Mutating a nanobody against an anti-sigma factor antagonist

An aspartate on a helix of the target, an anti-sigma factor antagonist from Spirochaetota, meets the starting nanobody through both its charged side chain and its backbone. The rest of the site mixes hydrophobic and charged residues. Every structure and every effect on binding described here is predicted by computer, and none is measured.

Target sequence: MEEVMGLQTEKKGDIVIIYLQGRLDVHKSLEVEQDINEIIEKGEKNIIFNLKELSYLSSSGLRVFIATLRKLKEINGLLKIAEIQANVAKIFKIVEFDDIFEMYNTTEEALKSF

Starting nanobody: QVQLQESGGGLVQAGGSLRLSCAASGSSIELMNMGWYRQAPGKQRELVAHSALNGRTTYADSVKGRFTISRDNAKNTVYLQMNSLKPEDTAVYYCNADYYDVGLEKYDYWGQGTQVTVSS

The predicted pose of the binder on its target:
């Protein structure tokens, strides 16, 4: 289990698992997005967002997901979502992110989908 | 400011085939949900086929097994292969695209439509 500038991460082969935890409000979202961009700029192309401990998501937090997806698409990388909580999944459904992101109930299923 | 241009419509005998094309400009289809809708005279526009950005495809029950939606990212084009056409498939077919920009604005675009007429 590793940390990149406050983000908890884990590497499994060529895949980086990034743990998004707590509340993604306006302030946290800016920090998280910068940390994610640095991970991608260091050459990581295959990312799982693990949302098991993500309890709150603002509009700024939603933009982190879109921005990361777009950045990875530019380099032929992949973004997958794992272990989304019901309250956050409800927000995803309202904004139709279930048509945009590949989502998995478990991190193991997400890992196998590569 | 995405623009969508449909082509490939026309008159075809029942049992025949057509392939519709939807050429997109202004943005990459790799960033968009893409769909085909149709509208017959006096009826509401209905979904025919949908290609979600995450790779999931969905079809109206009336066209399952006969129609296939596909993408060619290199040509920035979406296709609808229509086989075993029936008179009830007669309609104007519209291409649709939607996407989120980085500011989380959702944009929705429609082509002008292409007529498909299936004769008995």

Residues are numbered sequentially along each chain, with no antibody scheme. That aspartate is target D99, and it faces the binder's CDR2 loop. CDR1 lies against target R70 and K73, while CDR3 covers a hydrophobic patch including target L62, I66 and F97. All mutations are in the binder, and each design is made from and compared with the working design, the best so far.

Q: What does Y100A/V102L do in CDR3? Binder Y100 rests on target I66, V95, F97 and I100 and hydrogen-bonds with R70 and V95. Binder V102 grazes target R63, I66 and R70.

A: The design ranks far lower, and no reliable complex is predicted. Removing the aromatic ring from the hydrophobic patch is a plausible cause, but the two mutations cannot be separated.

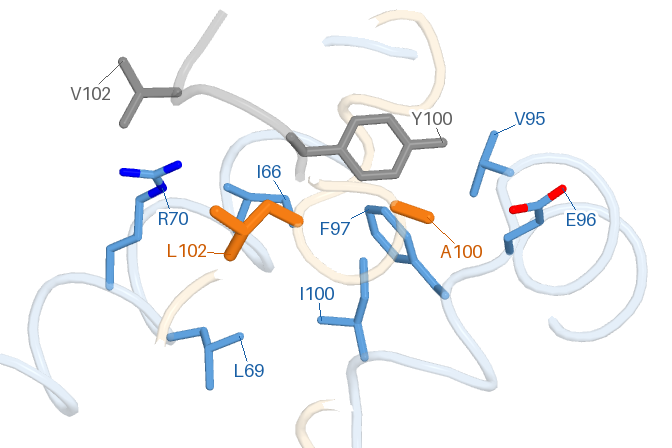
Y100A/V102L laid onto the earlier pose near target I66, V95 and F97, with old side chains gray, new ones orange and target residues blue. Each close-up shows one of several predicted models, with close polar atoms joined by dashes; a bond that most other predictions lack is treated as absent in the text.

Q: Binder G103, in CDR3, only brushes target R63. How does G103D fare?

A: Predicted affinity increases, and G103D joins the working design. The aspartate still makes little contact with R63, while binder L104 gains contact with target I66. Attraction to the arginine or a less flexible loop may be responsible.

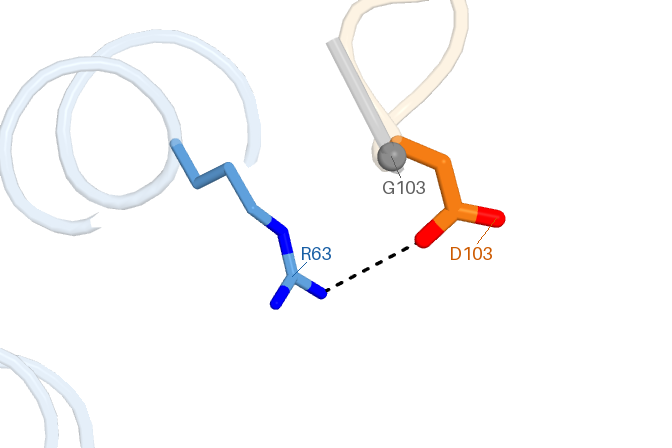
G103D beside target R63.

Q: Binder N33, in CDR1, lightly touches target D99 and I100. What happens with N33L?

A: The modelled interaction gets weaker. The leucine sits against target D99 and binder L104 gains target F97, but binder N54, Y100 and L104 lose target I100, F97 and R63, respectively. In this setting, those losses may outweigh the gains.

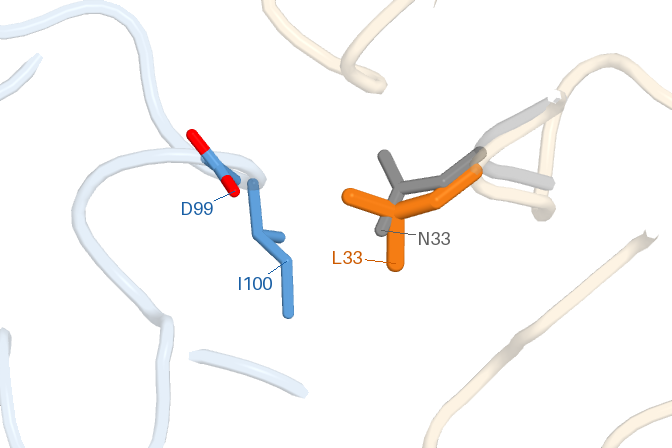
N33L with target D99 and I100.

Q: What about L104D? This CDR3 leucine lies against target S59, L62, R63 and I66.

A: The design is expected to be a much weaker binder and cannot be placed confidently on the target. Burying a charge is costly, so aspartate probably suits this partly hydrophobic surface poorly, even with R63 nearby.

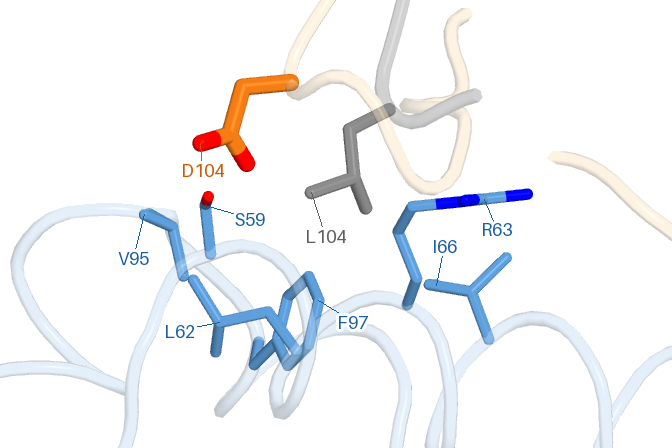
L104D laid onto the earlier pose, with target S59, L62, R63 and I66.

Q: How does L53P/D108E compare? Binder L53, in CDR2, touches target I100 and shares a backbone hydrogen bond with D99. Binder D108, in CDR3, has no lasting contact.

A: It ranks lower. Proline keeps the I100 contact but loses the bond, as expected for a residue without a backbone NH. CDR1 gains contacts with target L69 and K73, while binder N54 and Y100 lose some of theirs. The losses may dominate here.

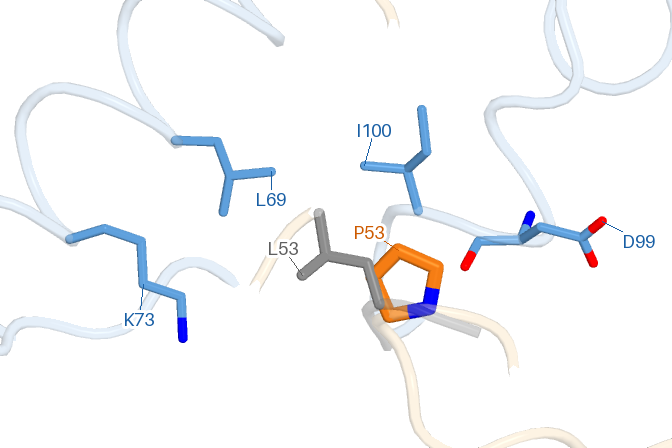
L53P with target L69, K73, D99 and I100.

Q: Binder R56, in CDR2, forms a salt bridge with target D99 and hydrogen-bonds to the backbone of target D98. What does R56Y do?

A: Predicted affinity decreases. The tyrosine finds no stable contact, which suggests that this acidic stretch favors arginine's reach and positive charge.

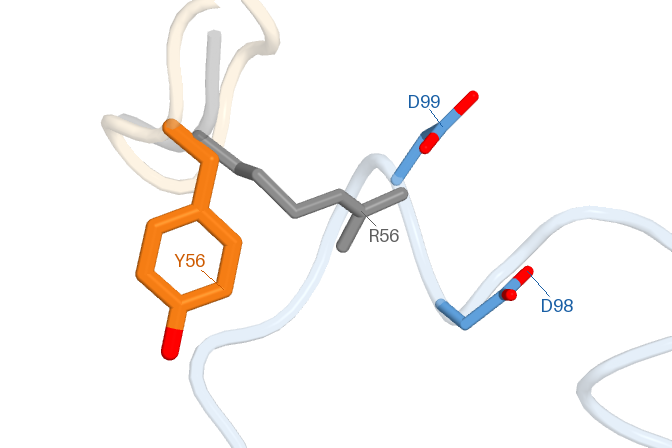
R56Y with target D98 and D99.

Q: What follows from L53H/Y100S? Binder L53 meets target D99 and I100, and binder Y100 lies on target I66, F97 and I100, with hydrogen bonds to R70 and V95.

A: The modelled interaction gets much weaker, leaving no dependable pose to inspect. Both replacements are more polar and may give up hydrophobic packing, though neither can be blamed alone.

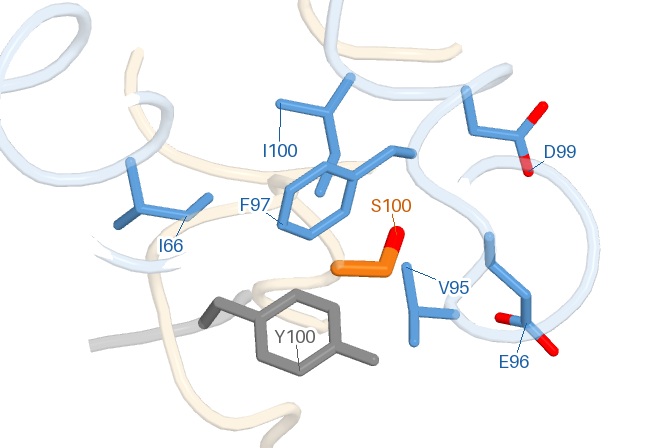
Y100S laid onto the earlier pose, with target I66, V95, F97 and I100.

Q: Binder Y99, in CDR3, makes glancing contact with target R70. How does Y99D fare?

A: It ranks lower, despite a new salt bridge to R70. Binder D98 now sits near the like-charged target E96, binder L104 trades target I66 for F97, and binder V102 reaches target A67. Repulsion and repacking may cost more than the bridge returns.

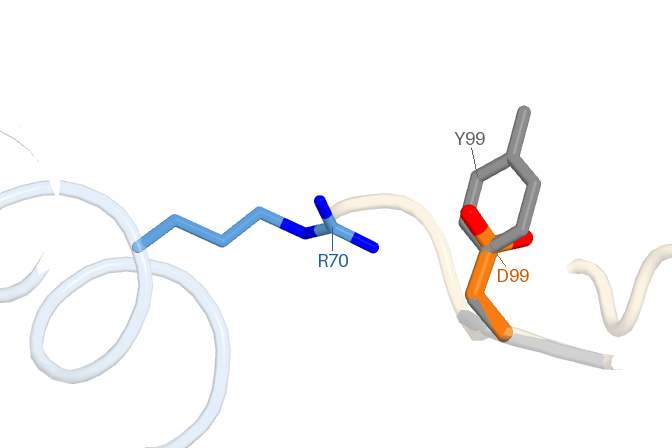
Y99D beside target R70.

Q: What does A52T/K106R do? Binder A52, in CDR2, rests against target D99, and binder K106, in CDR3, forms a salt bridge with target E96.

A: Predicted affinity decreases sharply, and the binder's placement is uncertain. Arginine preserves the charge, so crowding by the branched threonine is a reasonable but untested guess.

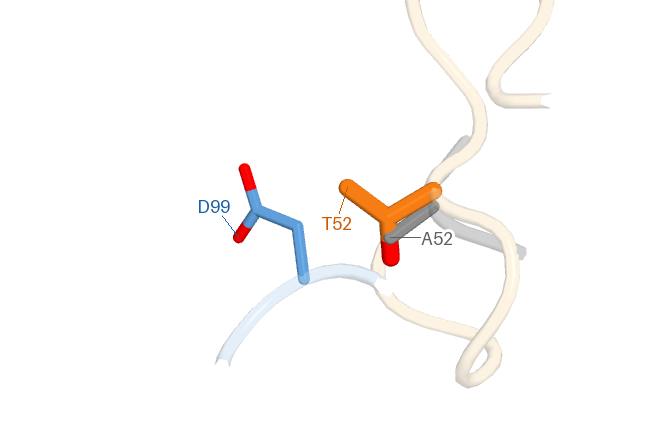
A52T beside target D99.

Q: And A52G/L104Y? Binder A52 touches target D99, while binder L104 touches target S59, L62, R63 and I66.

A: This design ranks far lower and yields no trustworthy complex. Glycine may loosen CDR2, tyrosine may be too bulky for the leucine's place, or both.

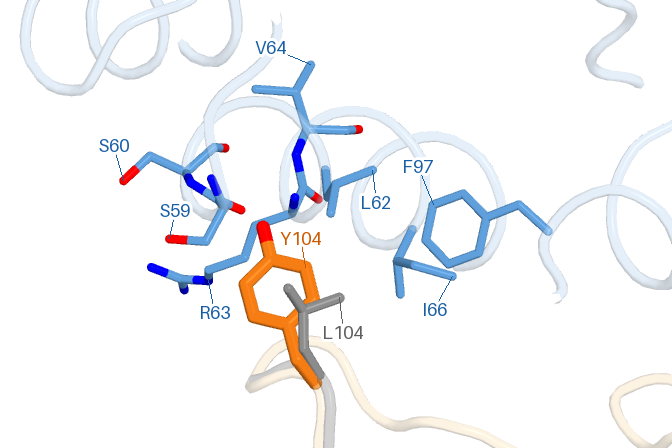
L104Y laid onto the earlier pose, with target S59, L62, R63 and I66.

Q: What happens with L53S/N54P? Binder L53 contacts target D99 and I100. Its neighbor N54 lies along target D99 to E102 and hydrogen-bonds to the target backbone at D98, D99 and F101.

A: The design is expected to be a far weaker binder, with no convincing pose. Proline cannot donate asparagine's hydrogen bonds and serine offers less packing surface than leucine, so either could contribute.

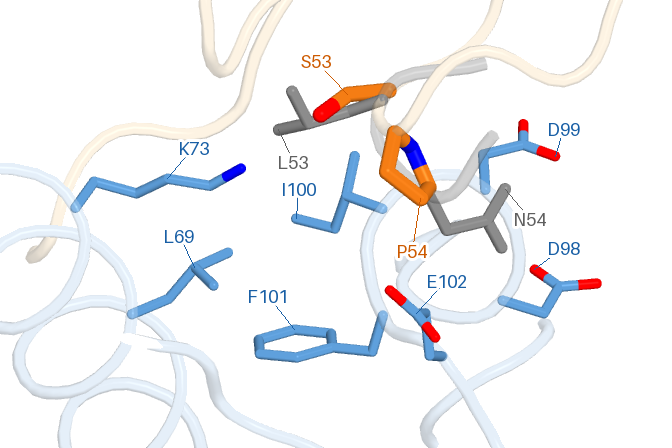
L53S/N54P with target D98, D99, I100, F101 and E102.

Q: How does L53P/D98H compare? Binder L53 bonds to the backbone of target D99 and touches I100, while binder D98, in CDR3, has no consistent partner.

A: The modelled interaction gets stronger, and both mutations enter the working design. The pose shifts: P53 rests on target D99 and I100, binder H98 and N33 hydrogen-bond to target E96, and some contacts go, including binder Y100's bond to target R70. Since L53P ranks lower when paired with D108E, replacing an acid near E96 with a hydrogen-bond donor is the likelier benefit, though D98H is not tested alone.

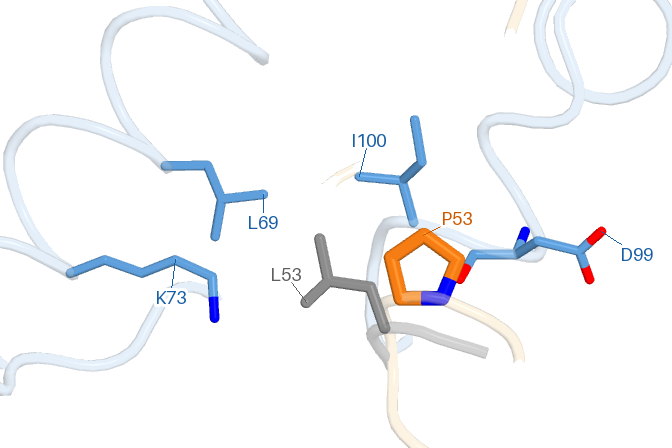
L53P among target L69, K73, D99 and I100.

Q: What does N33L/D108E do? Binder N33 now hydrogen-bonds to target E96 and touches D99, and binder D108 still has no regular contact.

A: Predicted affinity increases, and both mutations are carried forward. L33 lies against target E96, D99 and I100, binder L31 gains target L69 and K73, and a few other contacts lapse. The shifted pose may accommodate a leucine that fared poorly before. E108 has no steady partner, but a contribution from it cannot be excluded.

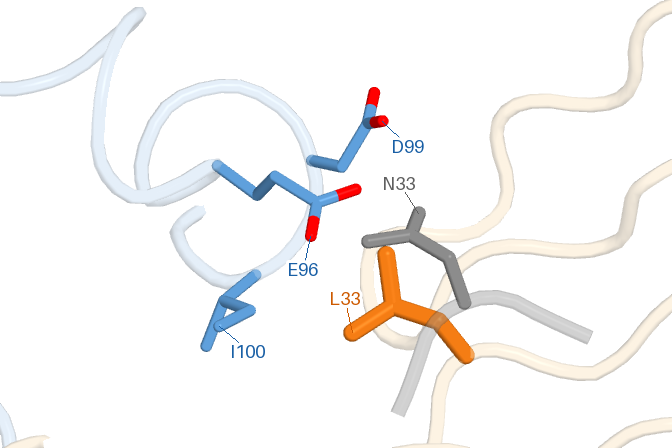
N33L with target E96, D99 and I100.

Q: What about A52Y/R56K? Binder A52 sits against target D99, and binder R56 bonds with target D98 and D99.

A: The design ranks far lower. Tyrosine still touches D99, but lysine scarcely reaches it, and binder L33 loses target E96, D99 and I100. The large ring may crowd its neighbors, and lysine may fail to reproduce arginine's bonding geometry.

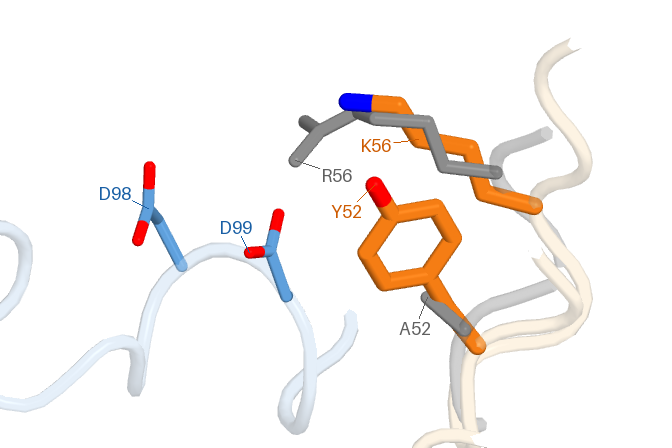
A52Y/R56K with target D98 and D99.

Q: How does N54F/L104M fare? Binder N54 hydrogen-bonds to the target backbone at D98, D99 and F101, and binder L104 now rests on target L62 and F97.

A: The modelled interaction gets much weaker. Methionine keeps the leucine's partners, whereas phenylalanine lies on target I100, F101 and E102 without the hydrogen bonds. Their loss is the likelier cause, although the pair does not isolate it.

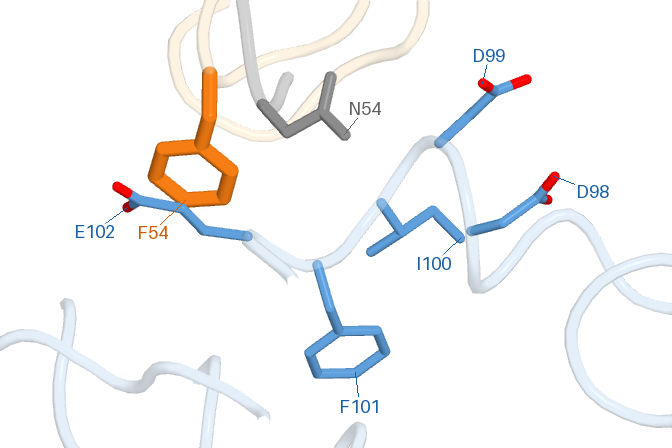
N54F with target D98, D99, I100, F101 and E102.

Q: What follows from H50N/Y100I? Binder H50, in CDR2, skims target D99. Binder Y100 now touches and hydrogen-bonds to target E96, and its backbone again bonds to target R70.

A: Predicted affinity decreases greatly. N50 has no lasting contact, the new isoleucine keeps only the R70 bond, and CDR1 loses target K73, E96 and D99. Losing tyrosine's ring and hydroxyl probably matters, but H50N may share the responsibility.

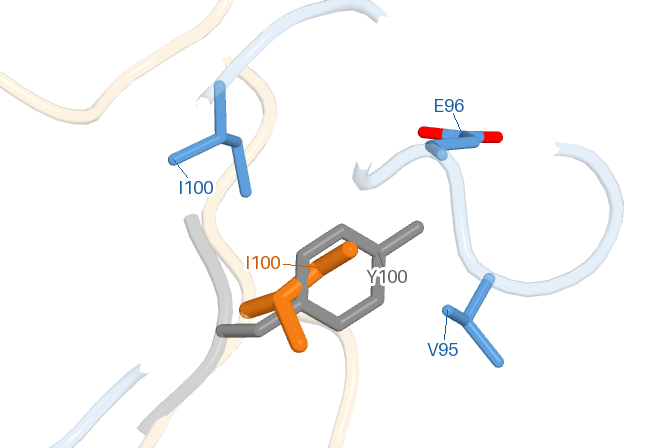
Y100I with target V95, E96 and I100.

The best design overall is N33L/L53P/D98H/G103D/D108E. It ranks far higher than the start, and its interface is predicted with confidence.

Final sequence: QVQLQESGGGLVQAGGSLRLSCAASGSSIELMLMGWYRQAPGKQRELVAHSAPNGRTTYADSVKGRFTISRDNAKNTVYLQMNSLKPEDTAVYYCNAHYYDVDLEKYEYWGQGTQVTVSS

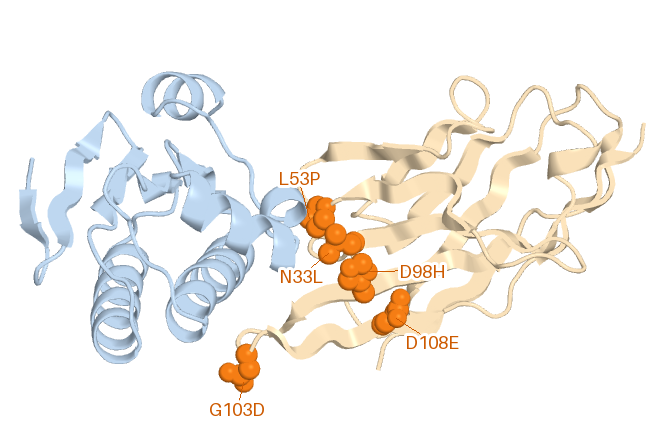
The whole final complex, with the target pale blue, the binder pale orange and side chains that differ from the start as orange spheres.

The predictions favor a binder that grips the stretch around target D99 with a small alanine at 52, an asparagine at 54 for backbone hydrogen bonds and an arginine at 56 for a salt bridge. Target E96 suits hydrogen-bond donors, here binder H98 and Y100. Hydrophobic binder L31, V102 and L104 cover the helical surface, while acidic binder E30 and D103 pair with target K73 and R63. Nonpolar L33 and P53 meet target I100, but appear in higher-ranking designs only alongside H98.

The predictions disfavor aspartate at binder positions 99 and 104, and tyrosine at 56. Every design that replaces binder A52, N54 or Y100 ranks far lower, always with a second mutation present, so keeping those three is the cautious choice.